A nanobody against a DUF1905 domain protein

A phenylalanine in a glycine-rich loop marks this site on a DUF1905 domain-containing protein from Actinomycetota, beside strands bearing several more aromatic residues. The structures and binding effects described here were computed, not observed.

Target: MSAVYSFDSELWEWTSKTSWFFLDVPESDADDIEERFGRSAAGFGSVRVEVTIGSSTWQTSIFPSKEKETYVLPVKKAIRTAEQLVAGSVARVELTVIID

Starting nanobody: QVQLVESGGGLVQAGGSLRLACIASGRIDESFIMAWFRQAPGKEREFVAAIIELLRLFYYGESVKGRFTISRDNAKNTVYLQMNRLKPEDTAVYFCAARTMYSDTGGYQGEFDFWGQGTQVTVSS

Modelled complex:
């Protein structure tokens, strides 16, 4: 059983020793995901997902963030390069929860 | 080159405490998922605890919740596992592991990419 979520989100950068880039899952979608899938036996509170942005589709995880009060989706450099995303870009995200 | 080196294992009486350390080198930093696993003789490897310091997230296996605490010292690039109220069933080889929240190395995204050699913990009754 899988669920599909579609939304726009603005890419933001977190800089520490290295730079990381994230998209926030809208609060309503995140609440639905947490209610339906948040008690997975996977162990981390993270949720495995398949993500499509533009022509790129890949598998990753979304992670709960107390500061953002939602899930955050890390976006690796290969995807950012392929889809020409920088901090401040708005991406159309299609996100499918993976149930094993 | 990335290395994870565990230390702090040993023999301890039931009810006692131990603190394991995992010193990371290379490009491993606070944005990595760092975890402890353990494997007892004749059993499958078991998840113990994980930390994502960048997001301040902490996870514990059911059998150790409330007794073990995972933490990270960013200055020393070291992850600790404080083990309290130890029981004979905690006897195992404890492994430190690391993965990124995503990987550019082509590794399996659902598994940990880097592993230490392990440190033995023995809890006598």
């Amino acid at each position: 059983m899988s669920a599909v979520y579609s939304f726009d989100s603005e890419l933001w950068e977190w800089t520490s020793k290295t730079s990381w880039f994230f998209l926030d899952v809208p609060e309503s979608d995140a609440d639905d995901i947490e209610e339906r899938f948040g008690r997975s036996a996977a162990g981390f509170g993270s949720v495995r997902v398949e993500v499509t942005i533009g022509s790129s589709t890949w598998q990753t995880s979304i992670f709960p963030s107390k500061e953002k009060e939602t899930y955050v989706l890390p976006v690796k450099k290969a995807i950012r390069t392929a889809e020409q995303l920088v901090a401040g870009s708005v991406a159309r995200v299609e996100l499918t929860v993976i149930i094993d | 080159q990335v290395q994870l080196v565990e230390s702090g294992g040993g023999l301890v009486q039931a009810g006692g405490s131990l603190r394991l350390a995992c010193i990371a080198s290379g490009r491993i930093d606070e944005s990595f998922i760092m975890a402890w696993f353990r494997q007892a003789p004749g059993k499958e490897r078991e998840f113990v605890a994980a930390i994502i310091e960048l997001l301040r997230l902490f996870y514990y296996g059911e059998s150790v919740k409330g007794r073990f605490t995972i933490s990270r010292d960013n200055a020393k690039n070291t992850v600790y596992l404080q083990m309290n109220r130890l029981k004979p069933e905690d006897t195992a080889v404890y492994f430190c592991a690391a993965r990124t929240m995503y990987s550019d190395t082509g590794g399996y995204q659902g598994e940990f990419d880097f592993w230490g050699q392990g440190t033995q913990v023995t809890v006598s009754s």

Numbering is sequential along each chain, with no antibody scheme. Initially, binder I33, F47, A50, Y59 and F112 gathered around that phenylalanine, target F44, while CDR3 reached target W20 and P74. Each candidate carried substitutions in the template, the best binder so far, which stayed in place unless bettered.

Candidate 1. Carrying D29Y in CDR1 and A50P in CDR2, the binder was predicted to bind less well than the template. No reliable pose emerged. D29 had only grazed target K17 and T18, whereas A50 lay against target F44. Proline may have distorted the strand there, though the substitutions were not separated.

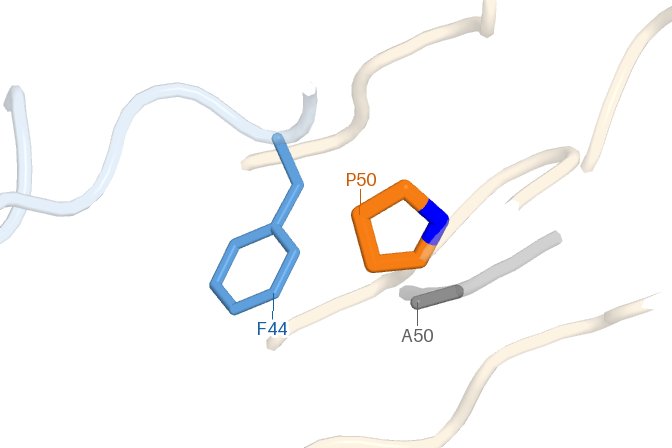
A50P beside target F44, with the old side chain gray, the new one orange and target residues blue. Here and below, any dashes link polar atoms that lie close in one sampled model; a bond that most other predictions lack is treated as absent in the text.

Candidate 2. When L55R and Y59I in CDR2 and Y102Q in CDR3 were introduced, predicted binding declined. The complex could not be modelled convincingly. Y59 had rested on target G43 and F44, and Y102 on target W20, P74, V75 and K76. Losing those rings, or bringing a charge near hydrophobic target F63 and V72, could have been responsible.

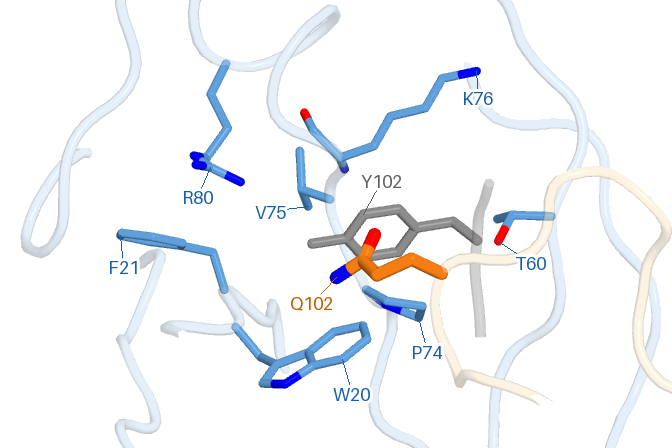
Y102Q with target W20, P74, V75 and K76.

Candidate 3. Swapping in S31T in CDR1 and I52R in CDR2 gave a weaker predicted binder, with no dependable pose. S31 had hydrogen-bonded to target W20, and I52 had leaned on target F63. Threonine keeps the hydroxyl, so I suspected the arginine, whose charge is costly to bury.

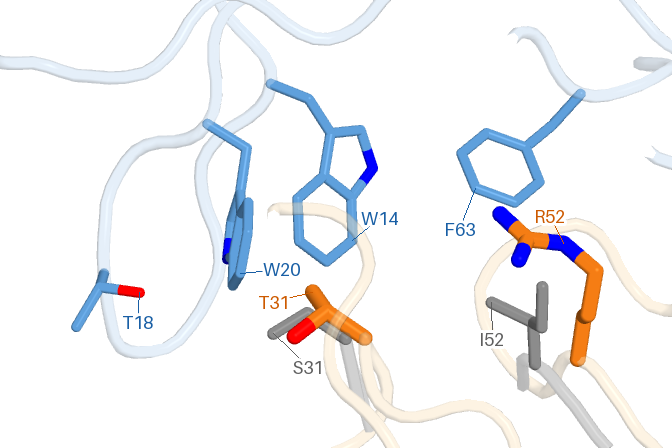
I52R and S31T with target W20 and F63.

Candidate 4. With L55V and the CDR3 substitution T100G, the binder was about unchanged in predicted binding and was not adopted. L55 had brushed target F63 and V72, while valine settled against target W14 and F22. Glycine gave up a marginal contact with target W20. The aromatic patch apparently accepted either aliphatic side chain.

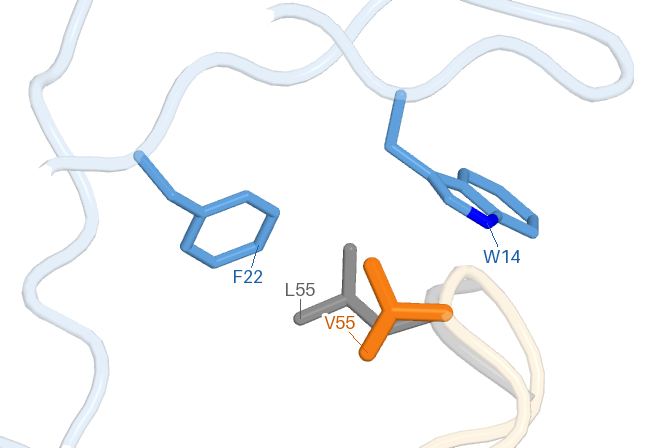
L55V near target W14 and F22, with the old binder laid onto the new pose.

Candidate 5. When D29Y, A50L and the CDR3 substitution Q109Y were introduced, computed binding declined and the pose became uncertain. Q109 had no consistent contact to lose. Leucine may have crowded target F44, but D29Y was also present in candidate 1 and remained an equal suspect.

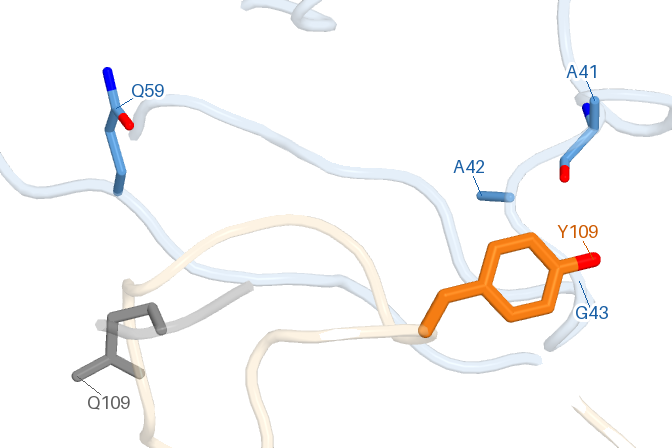
Q109Y near target A42 and G43, laid onto the earlier pose.

Candidate 6. Swapping in Y59G and the CDR3 substitution D104R produced a stronger predicted binder, which became the template. The pose shifted. Position 59 lost its packing and its hydrogen bond to the target F44 backbone, but binder L57 now met target F44 and F63, and the G107 backbone bonded to target S46. D104 had skimmed target K76, whereas arginine lay loosely by target R48, Q59 and T60. The repositioning may have mattered more than either side chain's contacts.

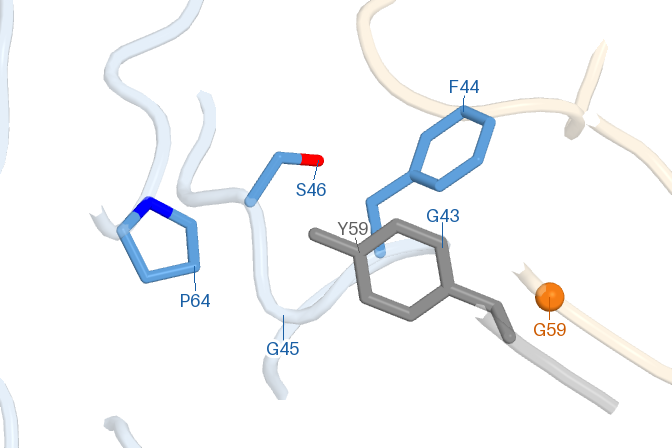
Y59G beside target G43 and F44.

Candidate 7. Carrying S31N, Y102G and Q109N, the binder was severely impaired in predicted binding, and no credible pose remained. The original residues had touched target W20, the W20/P74/K76 patch and A42, respectively. Removing the whole tyrosine side chain seemed the likeliest cost.

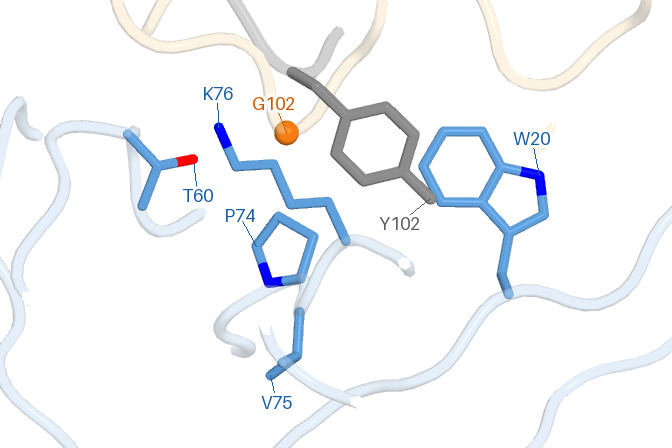
Y102G with target W20, P74 and K76.

Candidate 8. When L55F, Y102D and the CDR3 substitution Y108F were introduced, modelled binding declined. Both phenylalanines kept their target partners and extended their reach, F55 to V72 and F108 to A42. Aspartate, however, abandoned target W20, P74 and K76 and scarcely reached T60, suggesting that a short acid could not replace a broad ring. The binder G107 hydrogen bond also disappeared.

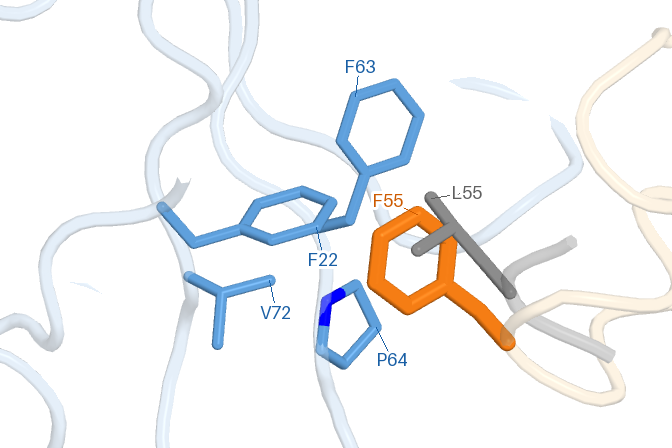
L55F among target F22, F63 and V72.

Candidate 9. Swapping in I33V in CDR1 and L57F in CDR2 left a weaker predicted binder. Valine still touched target F44, as did F57, which exchanged target F63 for G45 and P64. Binder L55 gained contacts, but I52 and Y108 left target F44 and G107 lost its hydrogen bond. The larger ring may have displaced its neighbours.

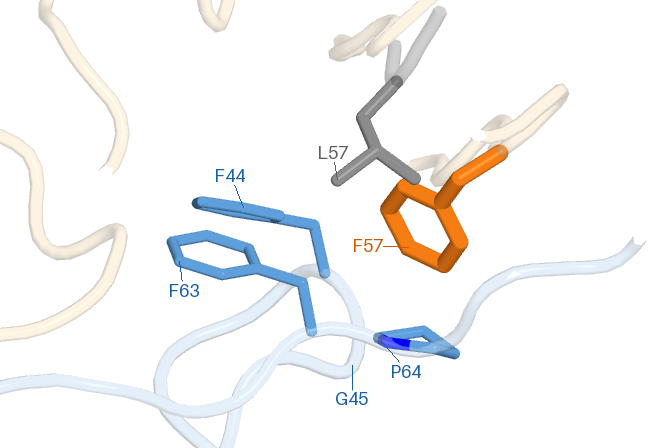
L57F with target F44, G45, F63 and P64.

Candidate 10. Carrying I33V and Y108S, the binder was impaired in computed binding. V33 again stayed on target F44, but serine lost the tyrosine's contacts with target G43 and F44. Binder G107 and Q109 also let go of that loop, so the CDR3 grip appeared to loosen. I33V, shared with candidate 9, may have contributed.

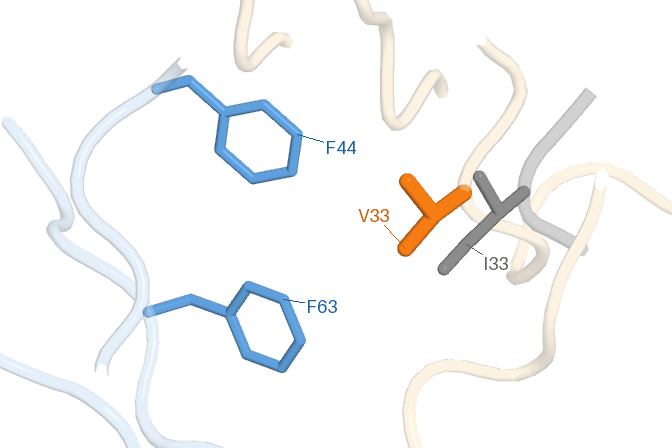
I33V beside target F44 and F63.

Candidate 11. When D29M and R104H were introduced, predicted binding fell sharply, leaving no trustworthy pose. In this template D29 rested against target W20, while R104 only skirted target R48, Q59 and T60. Those contacts did little to explain so large a loss.

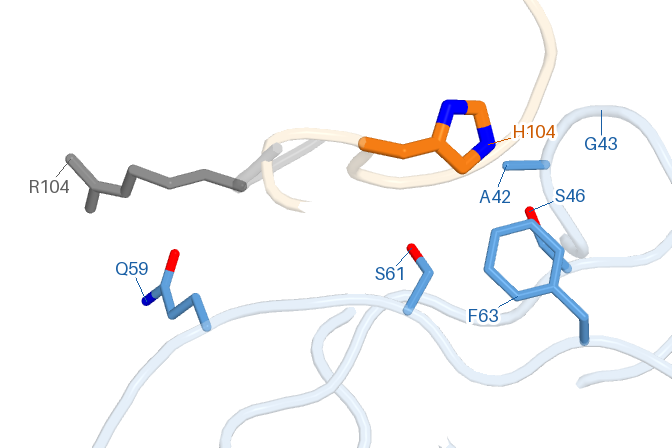
R104H near target Q59 and S61, laid onto the earlier pose.

Candidate 12. Swapping in I52L with the CDR3 substitutions T105G and G106S gave a much stronger predicted binder, the next template. Leucine preserved the contacts with target F44 and F63. Where T105 had hardly reached target S61, the glycine backbone hydrogen-bonded to it. S106, replacing a loosely placed glycine, lay against target R48 and made a backbone bond with target G43, and the Y102 backbone bonded to target T60. Moving the glycine plausibly let CDR3 lie closer to the target, though no substitution was tested alone.

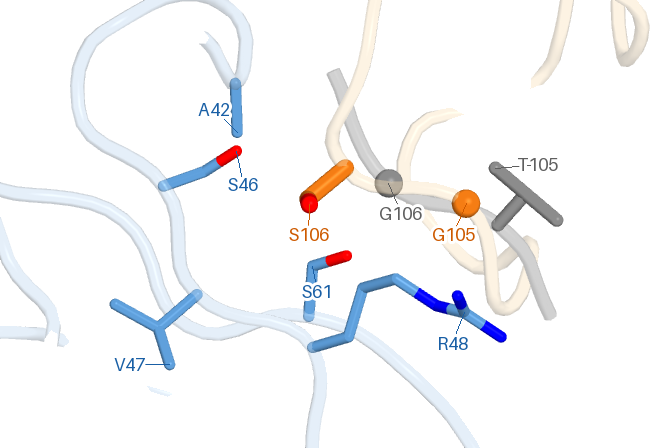
G106S and T105G with target S46, R48 and S61.

Candidate 13. Carrying L54A and G59Y in CDR2 and E111D in CDR3, the binder improved in predicted binding and became the template. Alanine kept target W20 but released F22. The restored tyrosine packed against target F44 and P64, now hydrogen-bonding to the P64 backbone, so its value probably depended on the pose. D111 formed a salt bridge with target R48, which the longer glutamate had not steadily reached.

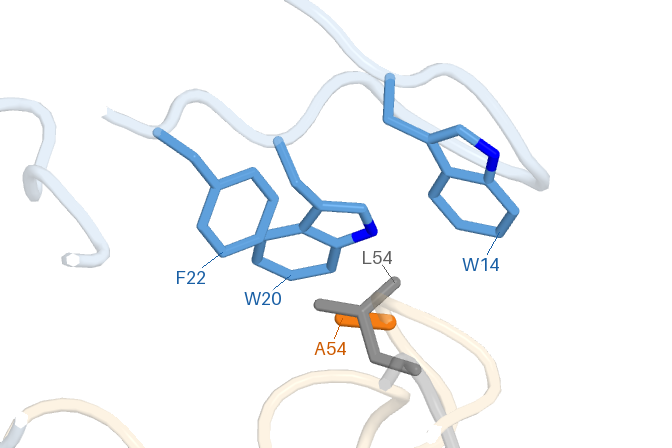
L54A with target W14, W20 and F22.

Candidate 14. When A50L, L55V and G105D were introduced, predicted binding dropped steeply and no convincing pose survived. Valine had been tolerated in candidate 4, but L55 now nestled among target W12, F22 and V72. Leucine could again have crowded target F44, and aspartate could have disrupted the G105 backbone bonds to target S46 and S61.

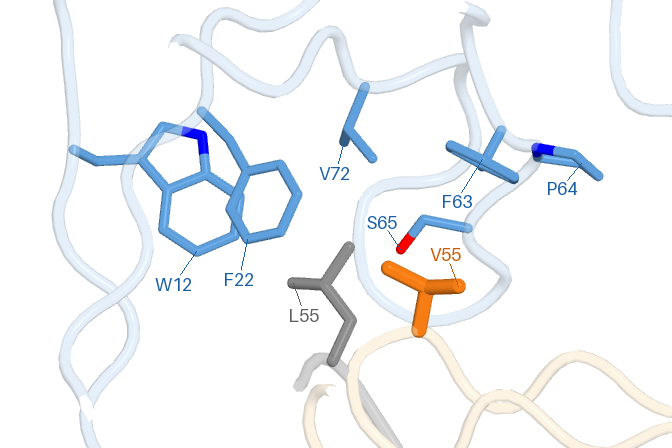
L55V among target W12, F22 and V72.

Candidate 15. Swapping in G105V and Y108D made a far weaker predicted binder, without a reliable pose. Y108 had been touching target A42. As in candidate 14, a side chain at 105 may have obstructed the close backbone approach, although the new charge at 108 could also have hurt.

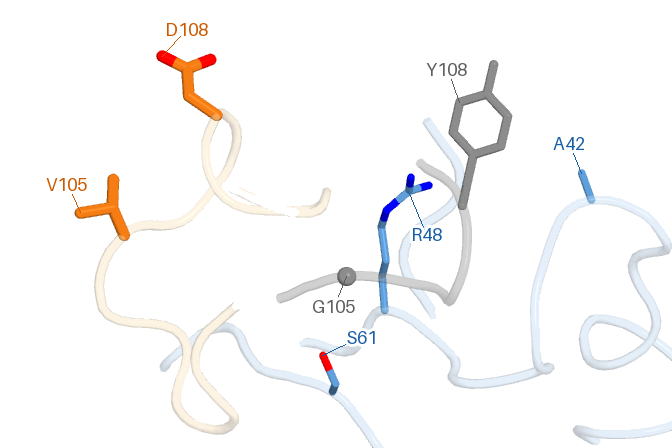
G105V and Y108D near target A42, R48 and S61, laid onto the earlier pose.

Candidate 16. Carrying M101P and Y102V in CDR3, the binder was badly impaired in modelled binding. Flexible M101 had spanned target W20, F22, F63 and P74, but proline kept only W20. Valine held target P74 while losing W20, K76 and the backbone bond to T60. Binder E30 also left W20. The shorter side chains apparently underfilled the hydrophobic centre.

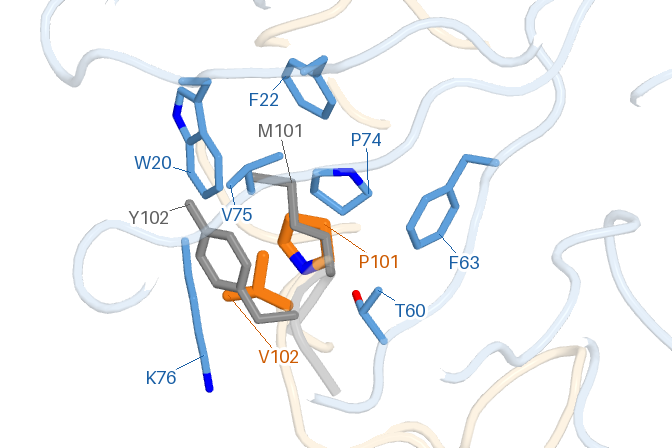
M101P and Y102V with target W20, F22, F63 and P74.

Candidate 17. When S103A and Y108G were introduced in CDR3, predicted binding improved, and both were kept. Alanine preserved the backbone bond to target S61, which needed no hydroxyl. Glycine only grazed target A42 and G43, and binder S106 and G107 lost bonds to target S46, so the contacts did not explain the gain. Unlike serine or aspartate at 108, glycine may have eased the loop's turn.

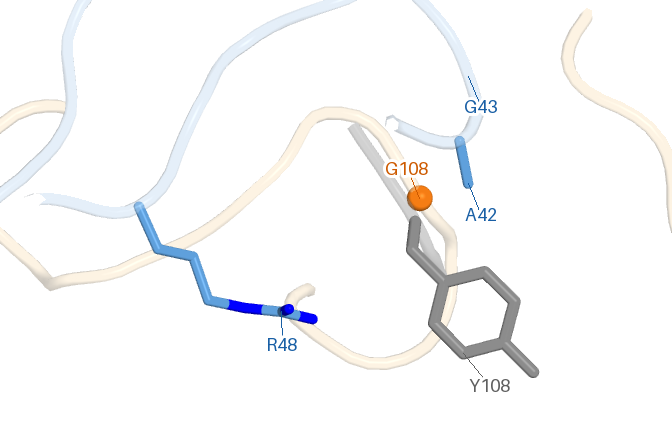
Y108G near target A42, G43 and R48.

Candidate 17 was the best overall, with a confidently modelled interface and far better predicted binding than the start. It carried I52L, L54A, S103A, D104R, T105G, G106S, Y108G and E111D.

Final nanobody: QVQLVESGGGLVQAGGSLRLACIASGRIDESFIMAWFRQAPGKEREFVAAILEALRLFYYGESVKGRFTISRDNAKNTVYLQMNRLKPEDTAVYFCAARTMYARGSGGQGDFDFWGQGTQVTVSS

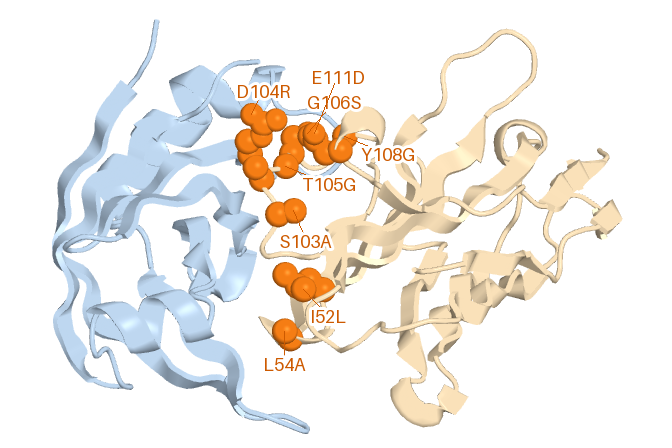
The final complex, target pale blue and binder pale orange, with side chains that differ from the start as orange spheres.

The predictions favored hydrophobic cover for the target's aromatics: binder I33, F47, A50, Y59 and F112 around F44, L52 against F63, and L55 among W12, F22 and V72. At the centre they favored a long, flexible M101 across target W20, F22, F63 and P74, with aromatic Y102 against P74 and K76.

Along the polar edge, they favored small residues at binder 103 and 105–108, especially glycine at 105, with the CDR3 backbone bonding to target A42, S46, T60 and S61. Complementary charges completed the model, binder D111 pairing with target R48 and binder R104 with target D100.

The predictions disfavored replacing binder Y102 or D29, shortening I33 or M101, putting leucine or proline at 50, adding a side chain back at 105, and placing arginine at 52 or 55. Every candidate combined substitutions, so these preferences remain inferences.